Q: What chemical problem does this site on thioredoxin, a small redox protein, pose for an antibody, and where does the design start?

Target sequence, thioredoxin: MKRVRNPVIKKPVEITENTFNDFITRKKYAIIDCWAAWCMPCRIIAPSIEKIAEEYGDKVAVGKLDVDKNRGIASKFGIMSIPTVLFFRDGHLVDNIIGAVPKHVLEEKLKQVMG
Starting design, HC (VH) and LC (VL): VH: QVQLQQSGPELVRPGVSVKISCKGSGYNFEYYAMHWVKQSHAKSLEWIGVFFIYFEKANYNQKFKGRATMTVDKSSSTAYMELARLTSEDSAIYYCARSDGYNIFSLKLDYWGQGTSVTVSS VL: DIVLTQSPASLAVSLGQRATISCRASESLSKLGRNFLNWFQQKPGQPPKLLISAASKLESGVPARFIGSGSGTDFSLNIHPVEEDDTAMYFCQQNLSDTFTFGGGTKLEIK

In silico complex, binder last:
């Protein structure tokens, strides 16, 4: 259920192993920023992920996943480098971007995923 | 081929600033990060920081924060590092070095400039 | 800051023999199944040259006689067979933390 009148700015949701499956299925589309506290380039894209959450949060579940704290998920999706942004459609991983990229590259990929 | 060409030697007095340039060629300059490294007497290497050129974001070694300033002129493919309030301990060779890409495994210093000698004398 | 301790500080090795250089880190450099430890060679009057990244990955154009190994906090560089051209300083370097650090260096001479 969407809250059309709610002025609250949508932010990326922190994902854990316990919340992962619900997160990727709560909306048709999801985007996950895989990061770690020690990752210098991960901090470069964090503002872009926050902006995407603000702009697309009604249609897209936007989250972030600490790969140090969620090693099982990182292993399942073969996260070998960070930052890595995962793109889901209908609960299934359909694409990714490895490395820090500009916001518009993230948006272009998201739009491709959304069709 | 990839080349990083640094500005020439500097002889300066204590208390002034020096600004070193590093011109990149043979690659797409803004898609890489530029690092700066100090080599003092007897081979000691100290990393000063990195400038992520496309994003115009810097990360400094705390030791140099507030004294070192990294900047870039994308139109001339040139990186700069300015070091302020110099003392004799700043006499060293200063290198620029690039890293490719913007993921954690691409932060390797694969090409280096020839070095710029800075001598601080009273 | 992550401290890297190299040993020995210098060594002399006969032509054709094996040189072994050790690098110990003050904390683990292993994350995501990878090692954030690099090796550099620096010949007199030259900038450092990247030899090995990720503890064991040989960089392009570097001879196969340079072999990096190790994980966690303990790493080594082996050079076998040692050649005349290998006379240089060798540095380990970590690129895991927000502040990159280098080892103190090891001078290799061919006797």

A: The site is largely nonpolar, with a tryptophan, methionines, prolines and an isoleucine, but its loops also expose polar backbone, and charged residues sit among the greasy ones. A binder must cover the nonpolar surface without leaving polar groups unpaired. The structures and the binding effects discussed here are all computed predictions; none is a measurement. Residues are numbered sequentially along each chain. In the starting design, HC covers target M40, I44 and the 98–105 region, while LC surrounds target W38.

Q: The first design makes two LC substitutions, F36→W in CDR-L1 and D98→Y in CDR-L3. How does it fare?

A: Predicted binding is weaker, so the baseline stays as it was. W36 still rests against target W38, as F36 does. D98 forms a salt bridge with target R43; Y98 gives that up for side-chain hydrogen bonds to the backbones of target A37 and C39, and touches W38, C39, M40 and R43. Losing the charge pair may cost more than the new contacts return, but the two substitutions are not separated.

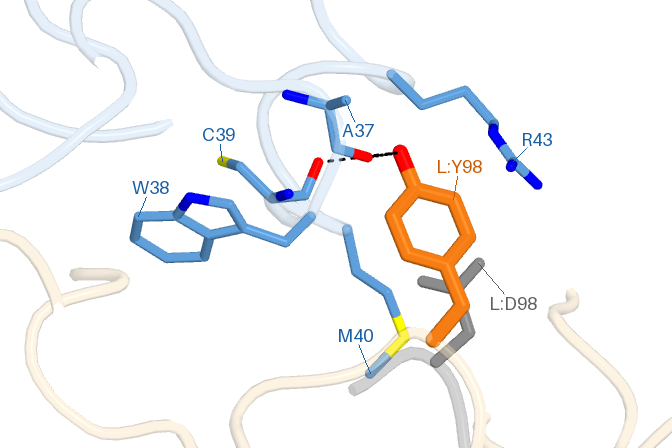
Close-up of LC D98→Y with target A37, W38, C39, M40 and R43; the old side chain is gray, the new one orange and the target blue. Throughout, dashed lines are the polar contacts of just the one model drawn; the text counts only contacts that most of the models share.

Q: Next come two HC substitutions, F55→L in CDR-H2 and F105→Q in CDR-H3. What happens?

A: This design is expected to be a stronger binder, and both substitutions enter the baseline. L55 keeps F55's contacts with target A100, V101 and P102 but leaves I44. F105 lies against target M80 and S81; Q105 still touches S81 and adds side-chain hydrogen bonds to the backbones of M80 and I82. A polar side chain plausibly suits that exposed backbone, though the pair shares the credit.

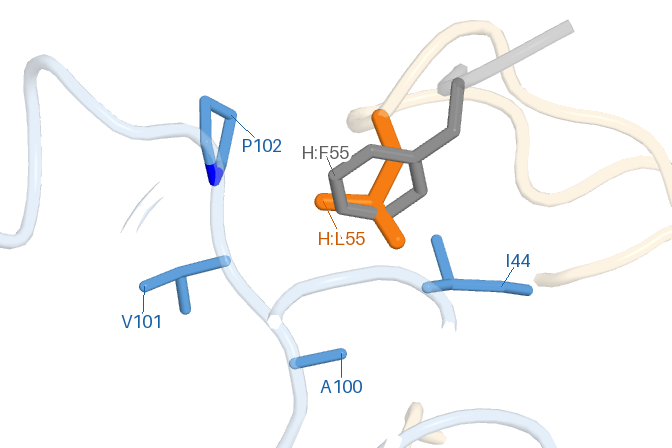
Close-up of HC F55→L with target I44, A100, V101 and P102.

Q: What does F36→D in LC do on its own?

A: It is predicted to be very harmful, and the baseline is kept. F36 in CDR-L1 sits against target W38, whereas D36 makes no steady contact with the target. HC contacts with target A100, S81 and W38 also disappear. A small, charged side chain is probably a poor replacement for an aromatic one beside a tryptophan.

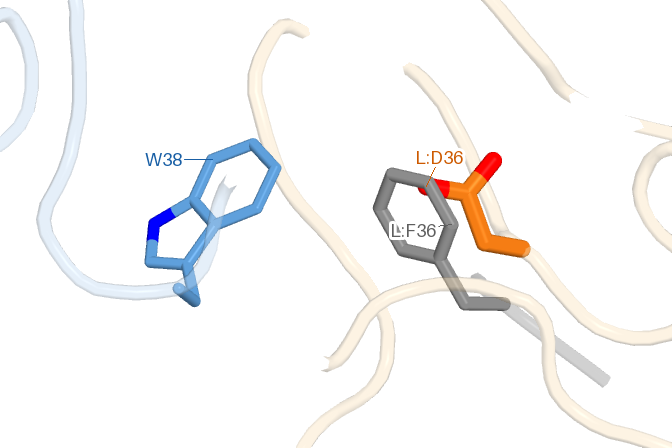
Close-up of LC F36→D with target W38.

Q: And N103→T in HC, in CDR-H3?

A: Predicted binding is improved, and T103 joins the baseline. N103 touches target S81; T103 touches both S81 and I82. Threonine's methyl group probably suits the nonpolar I82, while its hydroxyl remains compatible with a serine neighbour.

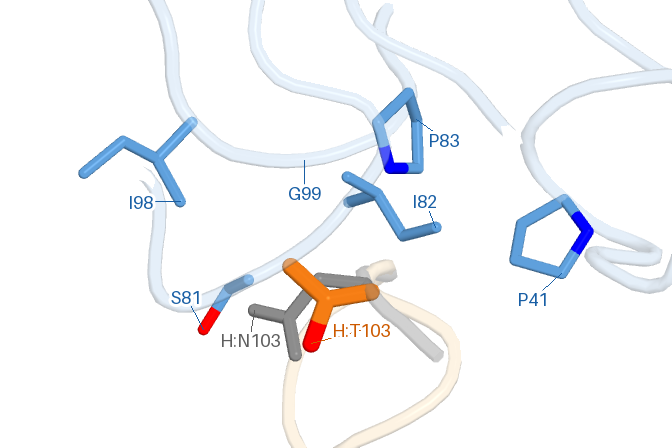
Close-up of HC N103→T with target P41, S81, I82, P83, I98 and G99.

Q: The next design combines L55→W in HC with G33→R/D98→E in LC. Is that better or worse?

A: It is expected to be a weaker binder, and none of the three is kept. W55 touches target I44, A100 and V101 but loses the P102 contact of L55. R33, in CDR-L1, gains contact with target M80, and E98 preserves the salt bridge with R43. Tryptophan's bulk may fit less well than leucine here, but nothing isolates the cause.

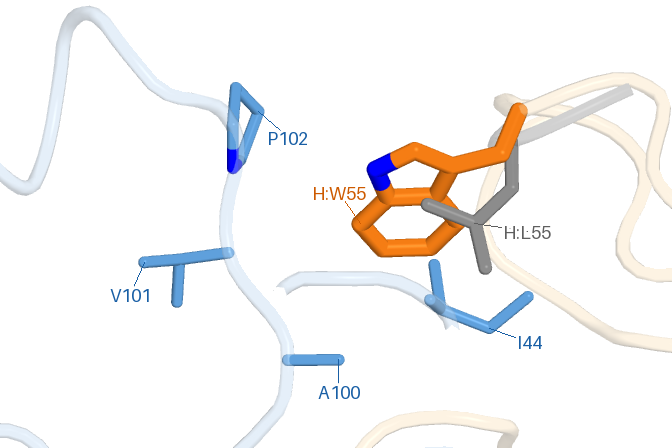
Close-up of HC L55→W with target I44, A100, V101 and P102, the old binder laid onto the new pose.

Q: Now T103→Q/L107→F in HC, both in CDR-H3, with L32→V in LC CDR-L1?

A: Predicted binding is much weaker, and the baseline does not change. Q103 hydrogen-bonds to target S81 and reaches I98 but gives up I82. F107 touches target M40 where L107 touches P41. V32 keeps only W38 from a set that also includes V67, R71 and I82. The smaller valine may leave nonpolar surface uncovered, though the blame cannot be divided.

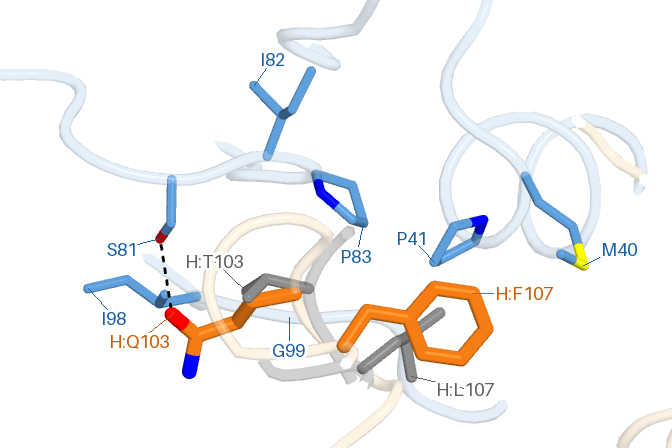
Close-up of HC T103→Q/L107→F with target M40, P41, S81, I82, P83, I98 and G99.

Q: What if K31 in LC CDR-L1 becomes isoleucine, K31→I?

A: This substitution is predicted to be very harmful, and K31 stays. Both side chains touch target W38, so that contact does not explain the loss. K31 forms a salt bridge with target D68 in the starting design, though not in the current baseline's pose; losing a positive charge near that acid is a plausible reason.

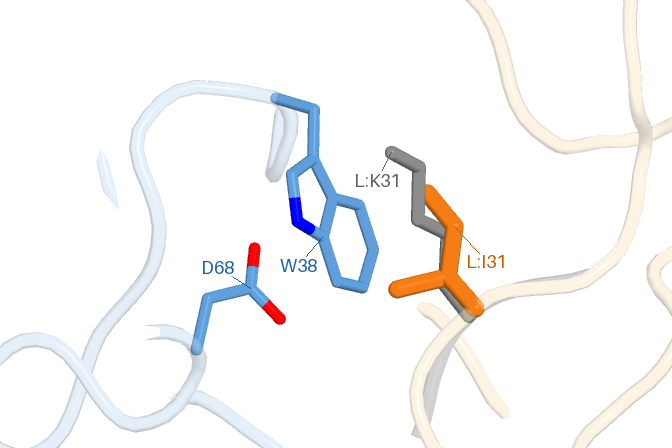
Close-up of LC K31→I with target W38 and D68.

Q: How about L32→M in LC?

A: Predicted binding is essentially unchanged, so L32 remains in the baseline. L32 touches target W38, V67, R71 and I82. M32 loses R71 but adds I79 and M80. Both side chains are nonpolar and similar in size, which fits the even result.

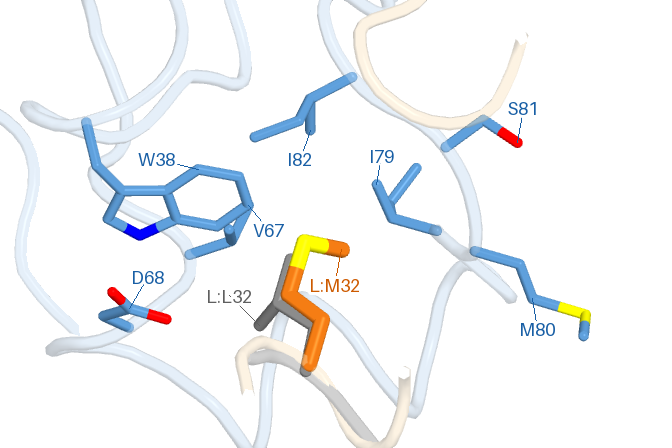
Close-up of LC L32→M with target W38, V67, D68, I79, M80, S81 and I82.

Q: T103→I in HC, alone?

A: It is expected to be a weaker binder, and T103 is retained. I103 touches the same target residues, S81 and I82, while contacts elsewhere with V105 and R71 are lost. Isoleucine lacks threonine's hydroxyl, which may matter beside S81, but the direct contacts do not settle it.

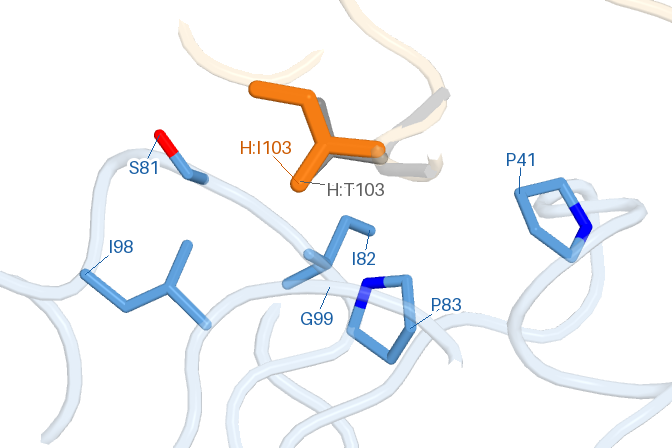
Close-up of HC T103→I with target P41, S81, I82, P83, I98 and G99.

Q: What about T103→P in HC together with F36→Y/L96→F in LC?

A: Predicted binding is much weaker, and the baseline holds. The model cannot place this variant reliably, so its contacts offer no explanation. In the baseline, T103 touches target S81 and I82, while F36 and L96, the latter in CDR-L3, lie against W38. No single substitution can be blamed.

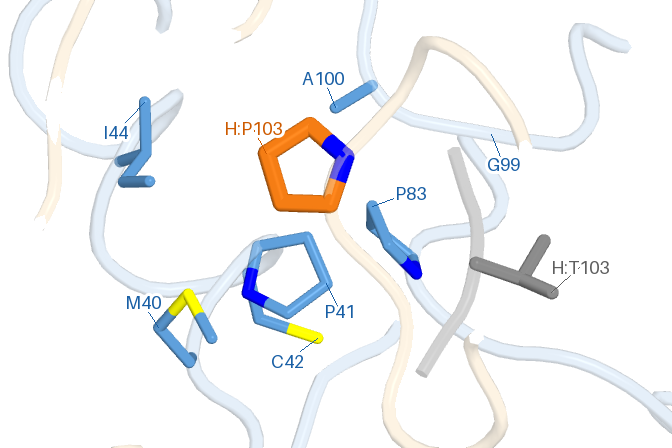
Close-up of HC T103→P with target M40, P41, C42, I44, P83, G99 and A100, the variant laid onto the earlier design's pose.

Q: And Y54→L/T103→I, both in HC?

A: This pair is predicted to be harmful, and neither is carried forward. Y54, in CDR-H2, touches target P102 and V105; L54 keeps only P102. I103 touches S81, I82 and I98. Since T103→I also scores as weaker alone, it may account for some or all of the loss, leaving the effect of Y54→L open.

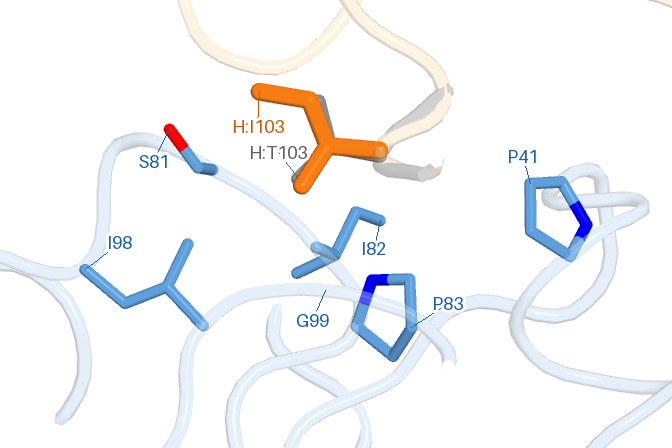
Close-up of HC T103→I with target P41, S81, I82, P83, I98 and G99.

Q: What does I104→Q do in HC CDR-H3?

A: Predicted binding is stronger, and Q104 enters the baseline. I104 touches target W38, C39, P41 and I82. Q104 keeps the first three, drops its side-chain contact with I82, and hydrogen-bonds through its side chain to the backbone of M40. The backbone-to-backbone hydrogen bond with I82 survives. Pairing a polar target group while keeping most of the nonpolar contact likely helps.

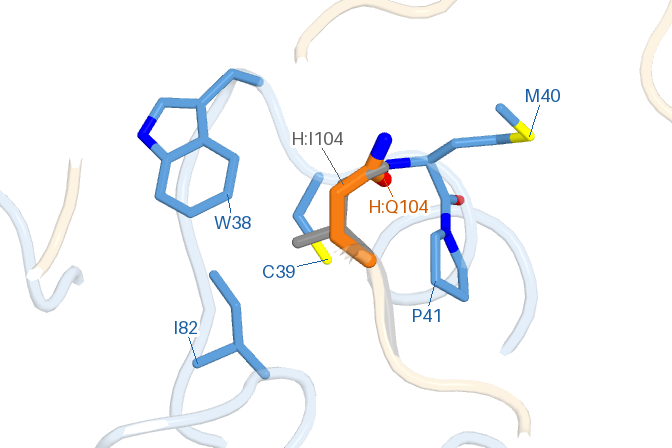
Close-up of HC I104→Q with target W38, C39, M40, P41 and I82.

Q: Does L32→M in LC behave differently beside Q104?

A: No, predicted binding is again about the same, and L32 stays. L32 now touches target W38, V67 and I82; M32 keeps all three and adds I79 and M80. The extra contacts bring no clear predicted gain.

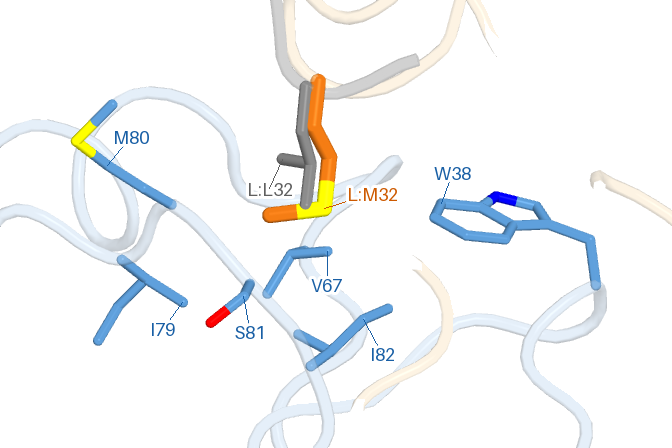
Close-up of LC L32→M with target W38, V67, I79, M80, S81 and I82.

Q: Next, K57→A in HC CDR-H2 with G33→S/S97→K in LC?

A: This design is expected to be a stronger binder, and all three substitutions join the baseline. A57 largely gives up K57's contact with target I44, and position 33 has no steady contact before or after. K97, in CDR-L3, rests against target W38 and forms a backbone-to-backbone hydrogen bond with it, where S97 has only marginal contact. K97 shows the visible gain, but the credit stays shared.

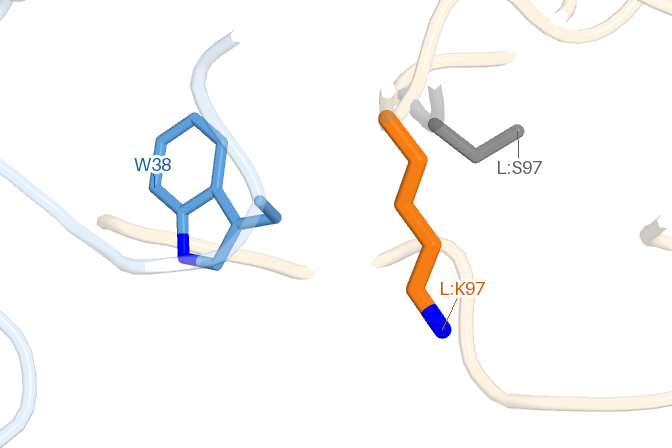
Close-up of LC S97→K with target W38.

Q: And A57→I/Y102→V in HC with L32→F in LC?

A: Predicted binding is unchanged within the doubt of the comparison, so the baseline stands. I57 gains target I44. V102, in CDR-H3, keeps Y102's contacts with G99 and A100 and the backbone hydrogen bond to A100. F32 adds A74 and I79 to W38, V67 and M80, but Q105 loses its hydrogen bond to the backbone of M80. These gains and losses may offset each other.

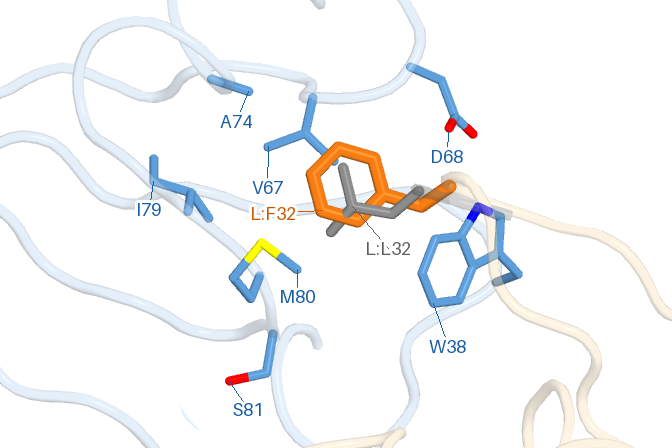
Close-up of LC L32→F with target W38, V67, D68, A74, I79, M80 and S81.

Q: Which design is best overall?

A: It is the baseline carrying HC F55→L/K57→A/N103→T/I104→Q/F105→Q and LC G33→S/S97→K. It is predicted to bind much more strongly than the starting design.

Best design, HC and LC: VH: QVQLQQSGPELVRPGVSVKISCKGSGYNFEYYAMHWVKQSHAKSLEWIGVFFIYLEAANYNQKFKGRATMTVDKSSSTAYMELARLTSEDSAIYYCARSDGYTQQSLKLDYWGQGTSVTVSS VL: DIVLTQSPASLAVSLGQRATISCRASESLSKLSRNFLNWFQQKPGQPPKLLISAASKLESGVPARFIGSGSGTDFSLNIHPVEEDDTAMYFCQQNLKDTFTFGGGTKLEIK

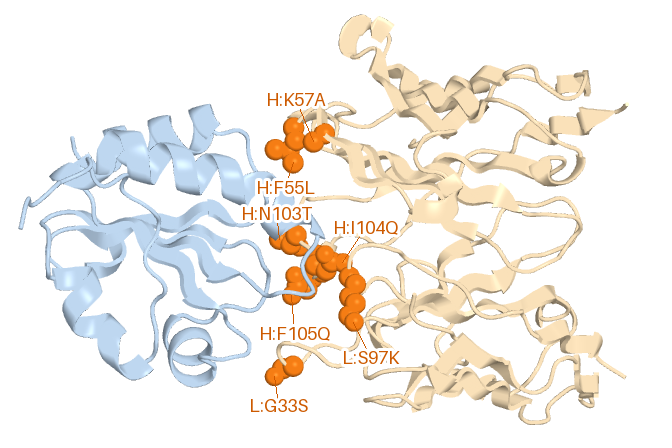
The whole final complex, with the target pale blue, the binder pale orange and the side chains that differ from the start shown as orange spheres.

Q: So what does this target want from a binder?

A: The predictions favor an aromatic side chain at LC 36 against target W38; aspartate there is strongly disfavored, and phenylalanine is the safest choice. LC 32 wants a sizeable nonpolar side chain: leucine and methionine are interchangeable, phenylalanine is tolerated in combination, and valine appears only in a much weaker combination. LC 31 favors lysine over isoleucine. An acid at LC 98 can pair with target R43, though its value is never isolated.

In CDR-H3, HC 103 favors threonine over asparagine or isoleucine, and HC 104 favors glutamine, which joins nonpolar contact to a backbone hydrogen bond. Glutamine at HC 105 and leucine at HC 55 look favorable as a pair, as does lysine at LC 97 within its trio. The main things to avoid are a charge placed against W38 in place of an aromatic ring, and a greasy replacement for K31 or T103 that keeps the contacts but loses the polar group.